Substitutions in a minibinder against a DUF4258 domain-containing protein

The target, a DUF4258 domain-containing protein from the Microgenomates group: MGFLPSDVNLKNNTTTFNLEKFIKVKVRRSEFDLSSHAHRDRQEEQITISEIEQALLVGDIIEQYPDDPRGGSCLVAANVENKPIHVVCGKRDNRLLIVTVYRPKLPTWKSYKKRAKELKSRV

The starting minibinder, 86 residues long: PLDDADDLDPEERLATLRQQMREFRRLIRDIEAGRITGPVVISYFNPDGTIRKQLVEGSAAARLRVLRRRYREAVRQAREVRRQLQ

In silico complex, binder last:
């Protein structure tokens, strides 16, 4: 294991882990895993791996779930070839885990990135 | 908790393994024939049941070594699942 030494001057160090950049780097390098749930759901929804990759590269993080006891994750929303895709993913060690993939639908979602009022998705 | 269905059932797992084996055989044939000269991306099961995506690069010989190893492992895993389904 390599060292990640703390910065010498931490008083004004506001360096924040950039989840969006991490996601894109890991997708571009093919350093990601799919949960069994994500694999099953994407096949049922006819979402290709290529579509998932594109969604993660061009999409927006619209929700974050840092307190999930199985590990933090976020929801990325994108339109890929005019079809909406939601990808729940998170950092696990030095790789990206794709937790869930689905197409957003009514009534939970009014549009590809607008949630119907006061609904919460599970991760 | 996230989802209590983290694992594929044995039939789903076997179908996935068969798809992976077909893809490995195709890639091996294409690399051997010189039809693919650059990196390829493969999928395989981790021990915890997740499916890993991996970029395989290097010489044709290096790429074939990885692909053949992963093919053999997928065959072993498929045999175990078939035993569970008997």
């Amino acid at each position: 294991m390599g060292f990640l030494p703390s910065d010498v001057n931490l008083k004004n160090n506001t360096t924040t882990f950039n989840l969006e950049k991490f996601i894109k780097v890991k997708v571009r390098r093919s350093e990601f895993d799919l949960s069994s749930h994500a694999h099953r759901d994407r096949q049922e929804e006819q979402i290709t791996i290529s579509e998932i990759e594109q969604a993660l590269l061009v999409g927006d993080i619209i929700e974050q779930y840092p307190d999930d006891p199985r590990g933090g994750s976020c929801l990325v929303a994108a339109n890929v070839e005019n079809k909406p895709i939601h990808v729940v993913c998170g950092k696990r060690d030095n790789r990206l885990l794709i937790v869930t993939v689905y197409r957003p639908k009514l009534p939970t979602w009014k549009s590809y990135k607008k949630r119907a009022k006061e609904l919460k998705s599970r991760v | 908790p996230l989802d209590d269905a983290d694992d594929l059932d044995p039939e789903e797992r076997l179908a996935t393994l068969r798809q992976q084996m077909r893809e490995f055989r195709r890639l091996i044939r294409d690399i051997e024939a010189g039809r693919i000269t650059g990196p390829v991306v493969i999928s395989y099961f981790n021990p915890d049941g997740t499916i890993r995506k991996q970029l395989v690069e290097g010489s044709a010989a290096a790429r074939l070594r990885v692909l053949r190893r992963r093919y053999r492992e997928a065959v072993r895993q498929a045999r175990e699942v078939r035993r569970q389904l008997q």

The site centres on a target strand, Phe32 to Leu34, and the following helix, which carries Ser36, His39 and Arg40. The binder's second strand pairs with the target strand through the backbones of Ile51 and Lys53, while its opening loop and first helix meet the target helix. Every structure and effect described here comes from computational prediction, and none from measurement. Each variant is compared with the parent sequence, the best design up to that point, and all substitutions are in the binder.

1. What follows from changing aspartate 6 to proline and leucine 55 to lysine? Result: Predicted binding is weaker. In the parent, the backbone of loop residue Asp6 hydrogen-bonds to target Ser36, and Leu55, on the second strand, grazes target Arg29 and Ser30. The variant cannot be placed reliably on the target. Proline may restrict the loop, but the two effects cannot be separated.

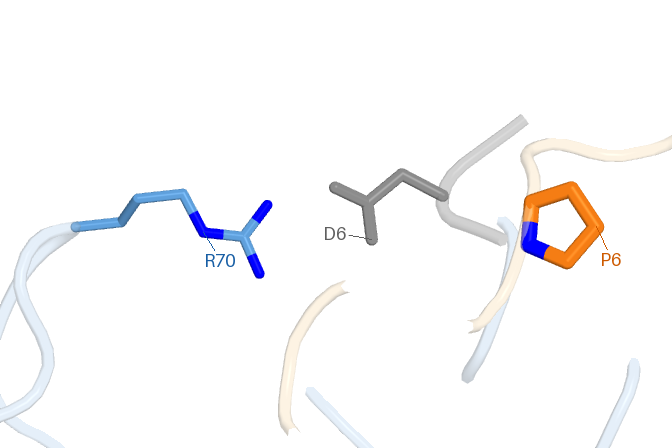
Aspartate 6 to proline near target Arg70, with the old side chain gray, the new one orange and target residues blue. These views use one predicted model apiece and draw its polar contacts as dashes; the text goes by what most predictions agree on, which may be fewer bonds.

2. How does the binder fare with aspartate 7 to tyrosine and lysine 53 to arginine? Result: Predicted affinity is much higher, and this variant becomes the parent sequence. Loop position 7 keeps its backbone hydrogen bond to target Arg40. Arg53 retains lysine's contacts with target Phe32 and Arg95, trades packing against target Leu34 for Ile49, and adds a salt bridge to target Glu53. Arginine's longer reach and broad charged tip plausibly explain the gain, although neither substitution is tested alone.

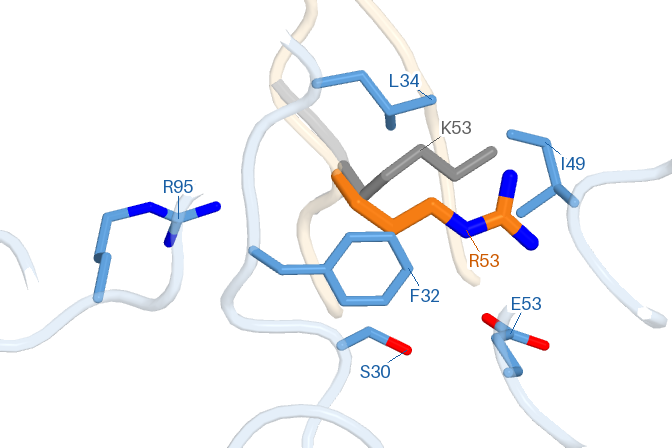
Lysine 53 to arginine among target Phe32, Leu34, Ile49 and Glu53.

3. What is the effect of threonine 50 to serine with arginine 53 to aspartate? Result: The variant is a far poorer predicted binder. Its binding position is uncertain, whereas the parent rests Thr50 against target Ser35 and pairs Arg53 with target Glu53. A short, negative aspartate could not replace that salt bridge, though the serine may also contribute.

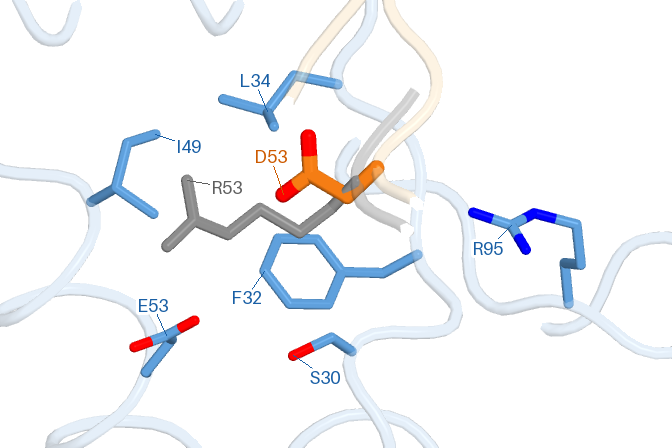
Arginine 53 to aspartate, overlaid on the parent's pose, with target Phe32, Ile49 and Glu53.

4. Does the second strand accept isoleucine 51 to asparagine and leucine 55 to tyrosine? Result: The pair is predicted to be strongly deleterious. No dependable complex emerges. The parent's Ile51 lies against target His39, so a polar replacement may weaken packing at the paired strands. The part played by the bulkier tyrosine is unresolved.

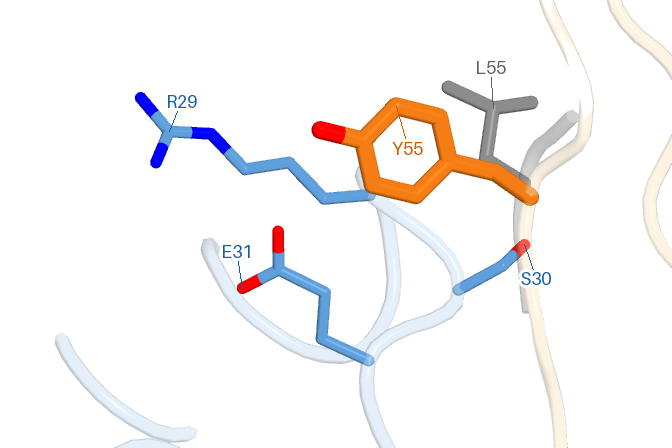
Leucine 55 to tyrosine, overlaid on the parent's pose, with target Arg29, Ser30 and Glu31.

5. What about glutamate 12 to valine with isoleucine 51 to lysine? Result: Predicted binding is much weaker. Valine cannot form the salt bridge that Glu12, on the first helix, makes with target Arg40, and lysine puts a charge where a hydrophobic side chain meets target His39. Either could matter, and the variant's placement is too uncertain to tell.

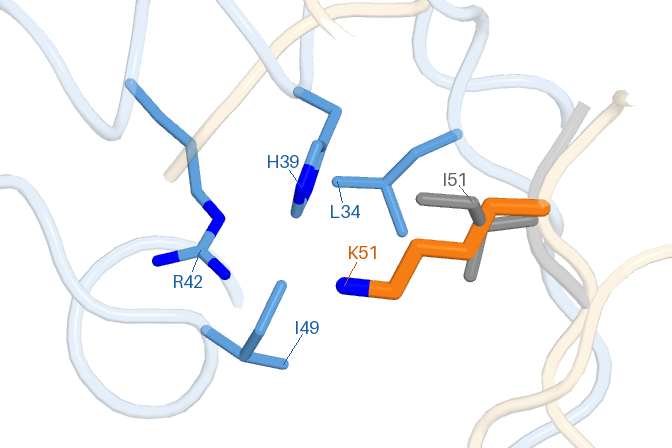
Isoleucine 51 to lysine, overlaid on the parent's pose, with target Leu34, His39, Arg42 and Ile49.

6. What does threonine 50 to leucine do alone? Result: It is predicted to be neutral and is not carried forward. This second-strand side chain moves its packing from target Ser35 to Asp33 and Leu97, and binder Asp3 gains a salt bridge to target Arg70. New contacts need not bring a net benefit.

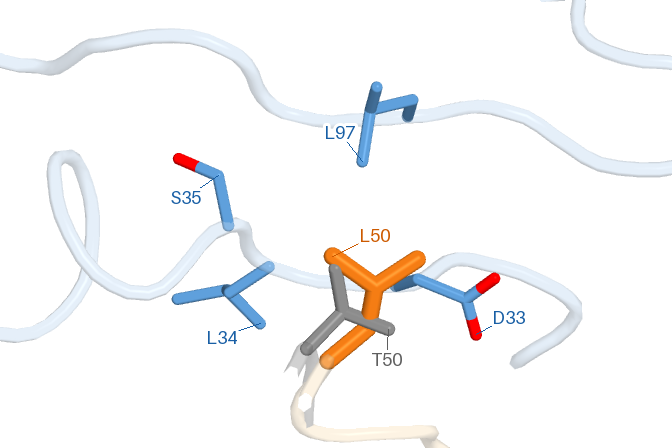
Threonine 50 to leucine beside target Asp33, Leu34, Ser35 and Leu97.

7. In the first strand, what comes of valine 41 to alanine? Result: Predicted binding is stronger, and Ala41 joins Tyr7 and Arg53 in the parent sequence. Valine sits against target Ser30, which alanine only brushes. Elsewhere, binder Glu12 gains packing against target Arg40, and binder Asn46 gains a hydrogen bond to target Asp33. The smaller side chain may let the binder settle more snugly.

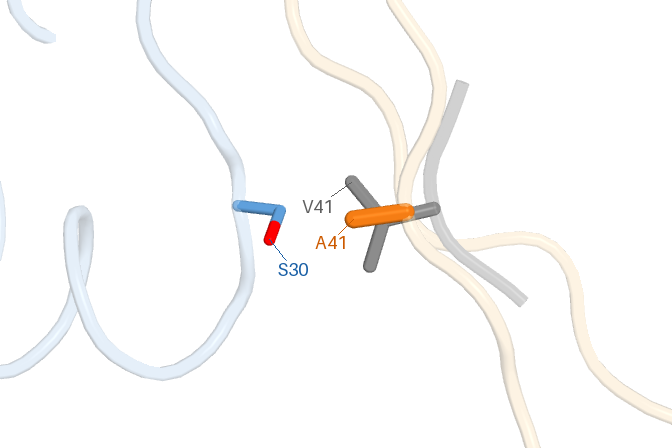
Valine 41 to alanine beside target Ser30.

8. Does changing proline 1 to glutamine matter? Result: Predicted affinity is essentially unchanged, and the parent stays. Neither residue, at the tip of the opening loop, makes lasting contact with the target.

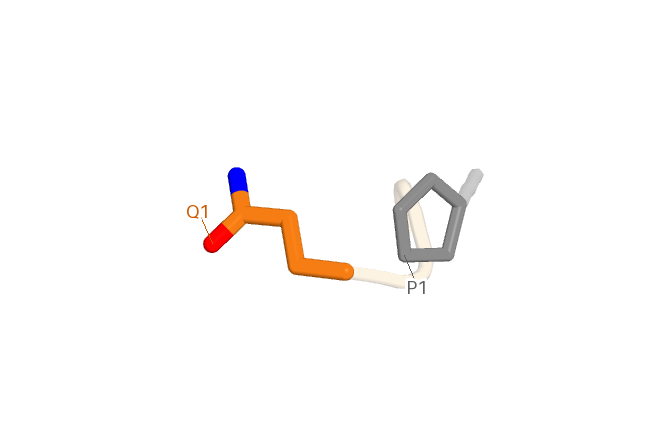
Proline 1 to glutamine, with no target residue near enough to draw.

9. How does alanine 41 to phenylalanine compare with the parent? Result: Predicted affinity is much lower. The ring presses against target Ser30, while binder Arg53 loses its own contact with that serine. A new hydrogen bond from binder Asp6 to the backbone of target His37 does not compensate. With alanine ahead of both valine and phenylalanine, space here appears limited.

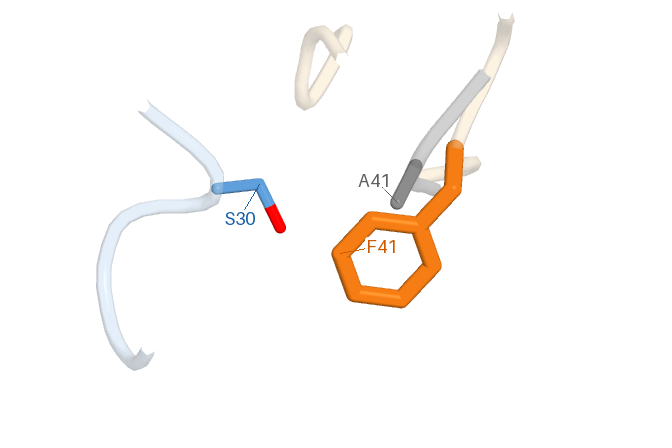
Alanine 41 to phenylalanine beside target Ser30.

10. What happens with glutamate 23 to alanine and isoleucine 51 to valine? Result: This is a much poorer predicted binder. Position 23, on the first helix, has no persistent target contact either way, and Val51 keeps the backbone bond to target Leu34 and the packing against target His39. Binder Glu12 now lies near the like-charged target Glu44, but the contacts do not clearly explain so large a loss.

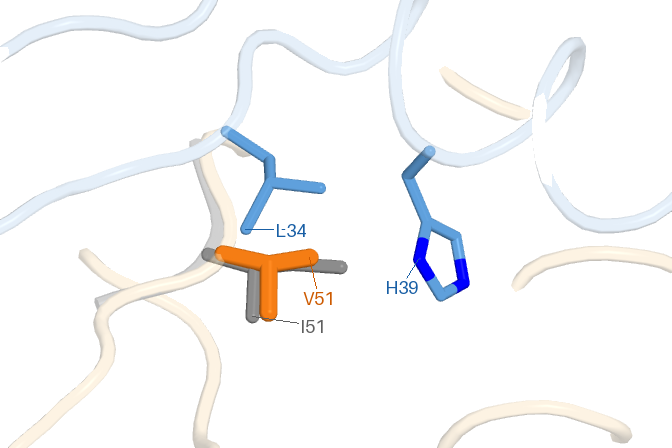
Isoleucine 51 to valine with target Leu34 and His39.

11. What is the consequence of arginine 52 to serine, in the second strand? Result: Predicted binding is far weaker. Arg52 lies along target Asp33 and Arg95, forming a salt bridge with the aspartate. Serine hydrogen-bonds to both but gives up the packing and the salt bridge, which apparently outweigh any repulsion between the two arginines.

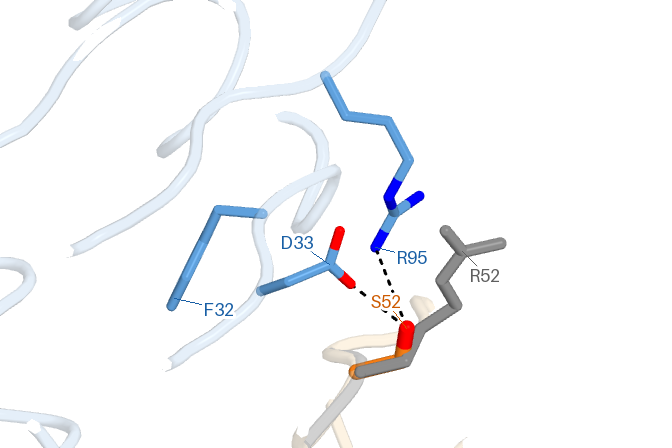
Arginine 52 to serine with target Phe32, Asp33 and Arg95.

12. How do leucine 8 to threonine and arginine 53 to leucine act together? Result: They are predicted to be highly deleterious. Loop residue Leu8 nestles against target Ser36, His39 and Arg40, whereas Thr8 holds no stable contact. Leu53 touches target Phe32, Leu34 and Ile49 but loses the salt bridge to target Glu53 and the backbone hydrogen bonds. The binder shifts, and its Asp6, Tyr7 and Thr16 lose their hydrogen bonds to the target helix. Both substitutions may contribute.

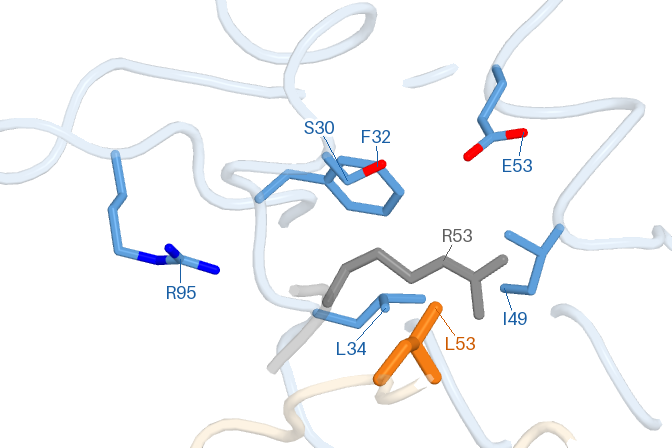
Arginine 53 to leucine among target Phe32, Leu34, Ile49 and Glu53.

13. What does arginine 52 to leucine yield? Result: Predicted affinity is far lower. The variant finds no well-defined binding position. Leucine offers bulk but cannot pair with target Asp33, which, together with the serine variant, suggests that this position needs both length and positive charge.

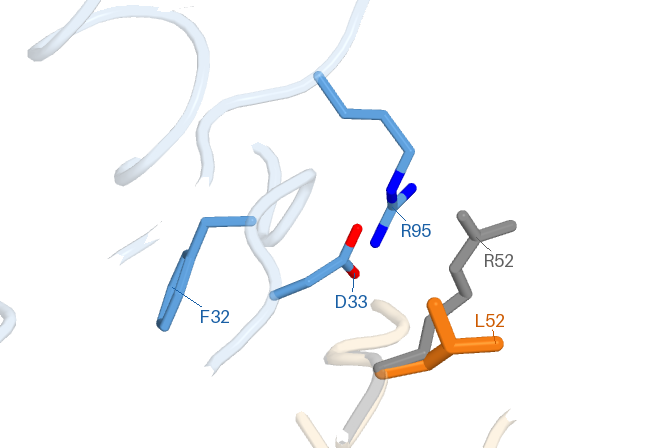
Arginine 52 to leucine with target Phe32, Asp33 and Arg95.

14. What if leucine 8 to threonine accompanies leucine 55 to glutamate? Result: The variant is a far poorer predicted binder. Its contacts cannot be read with confidence. Threonine may again forfeit Leu8's packing against the target helix, but the new charge at position 55 could also be responsible.

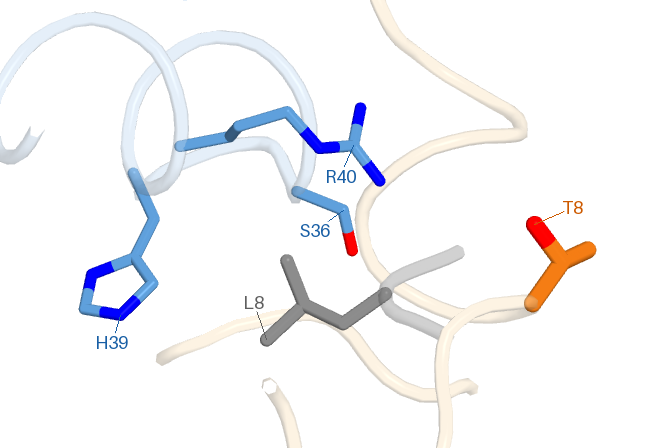
Leucine 8 to threonine, overlaid on the parent's pose, with target Ser36, His39 and Arg40.

15. How does the binder respond to tyrosine 7 to glutamate and phenylalanine 24 to leucine? Result: Predicted binding is about the same, so the parent is retained. Position 7 bonds to target Arg40 through its backbone with either side chain, and position 24, on the first helix, makes no consistent target contact. This tolerance supports the inference that Arg53 drives the gain in variant 2.

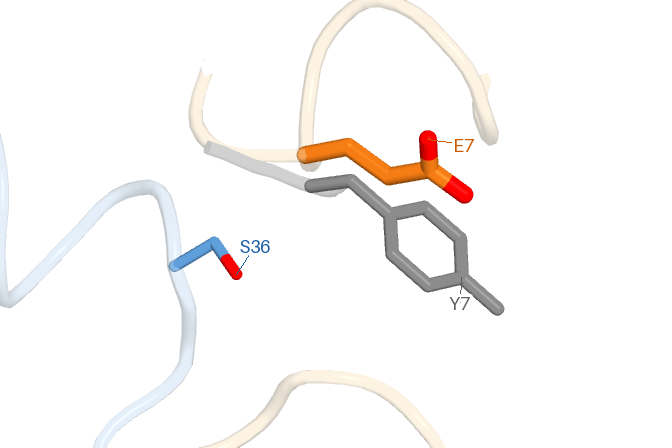
Tyrosine 7 to glutamate near target Ser36.

16. On the first helix, what follows from threonine 16 to glutamine? Result: Predicted binding is much weaker. Glutamine keeps threonine's hydrogen bond and packing with target His39 and adds a hydrogen bond to target Gln43. However, target Arg40 loses its hydrogen bond with binder Tyr7 and its salt bridge with binder Glu12, and binder Leu8 leaves target His39. The longer side chain seems to gain its contact at its neighbours' expense.

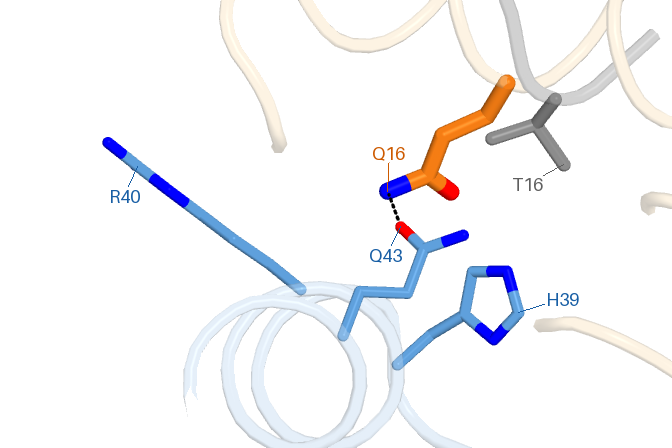
Threonine 16 to glutamine with target His39, Arg40 and Gln43.

The best design overall is variant 7, which carries aspartate 7 to tyrosine, valine 41 to alanine and lysine 53 to arginine. Its predicted binding is far stronger than that of the start, and its interface is modelled with confidence.

Its sequence: PLDDADYLDPEERLATLRQQMREFRRLIRDIEAGRITGPVAISYFNPDGTIRRQLVEGSAAARLRVLRRRYREAVRQAREVRRQLQ

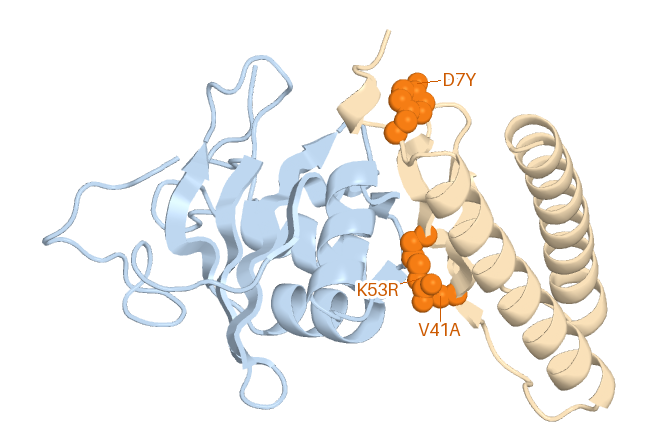
The final complex, with the target pale blue, the binder pale orange and side chains that differ from the start as orange spheres.

The predictions favor a binder strand that pairs with target Phe32 to Leu34 and carries two arginines: Arg52 for target Asp33, and Arg53 for target Glu53 and the nonpolar surface of Phe32 and Ile49. Against the target helix, they favor hydrophobic Leu8 and Ile51 near target His39 and acidic Glu12 opposite target Arg40, although these binder positions are changed only in paired substitutions. They also favor small side chains in two places, Thr16 beside target His39 and Ala41 beside target Ser30. Binder positions 1, 7, 24 and 50 appear more tolerant. The changes to avoid, on these predictions, are removing either arginine, placing polar residues at 8 or 51, and adding bulk at 16 or 41, even when the larger residue makes a new contact.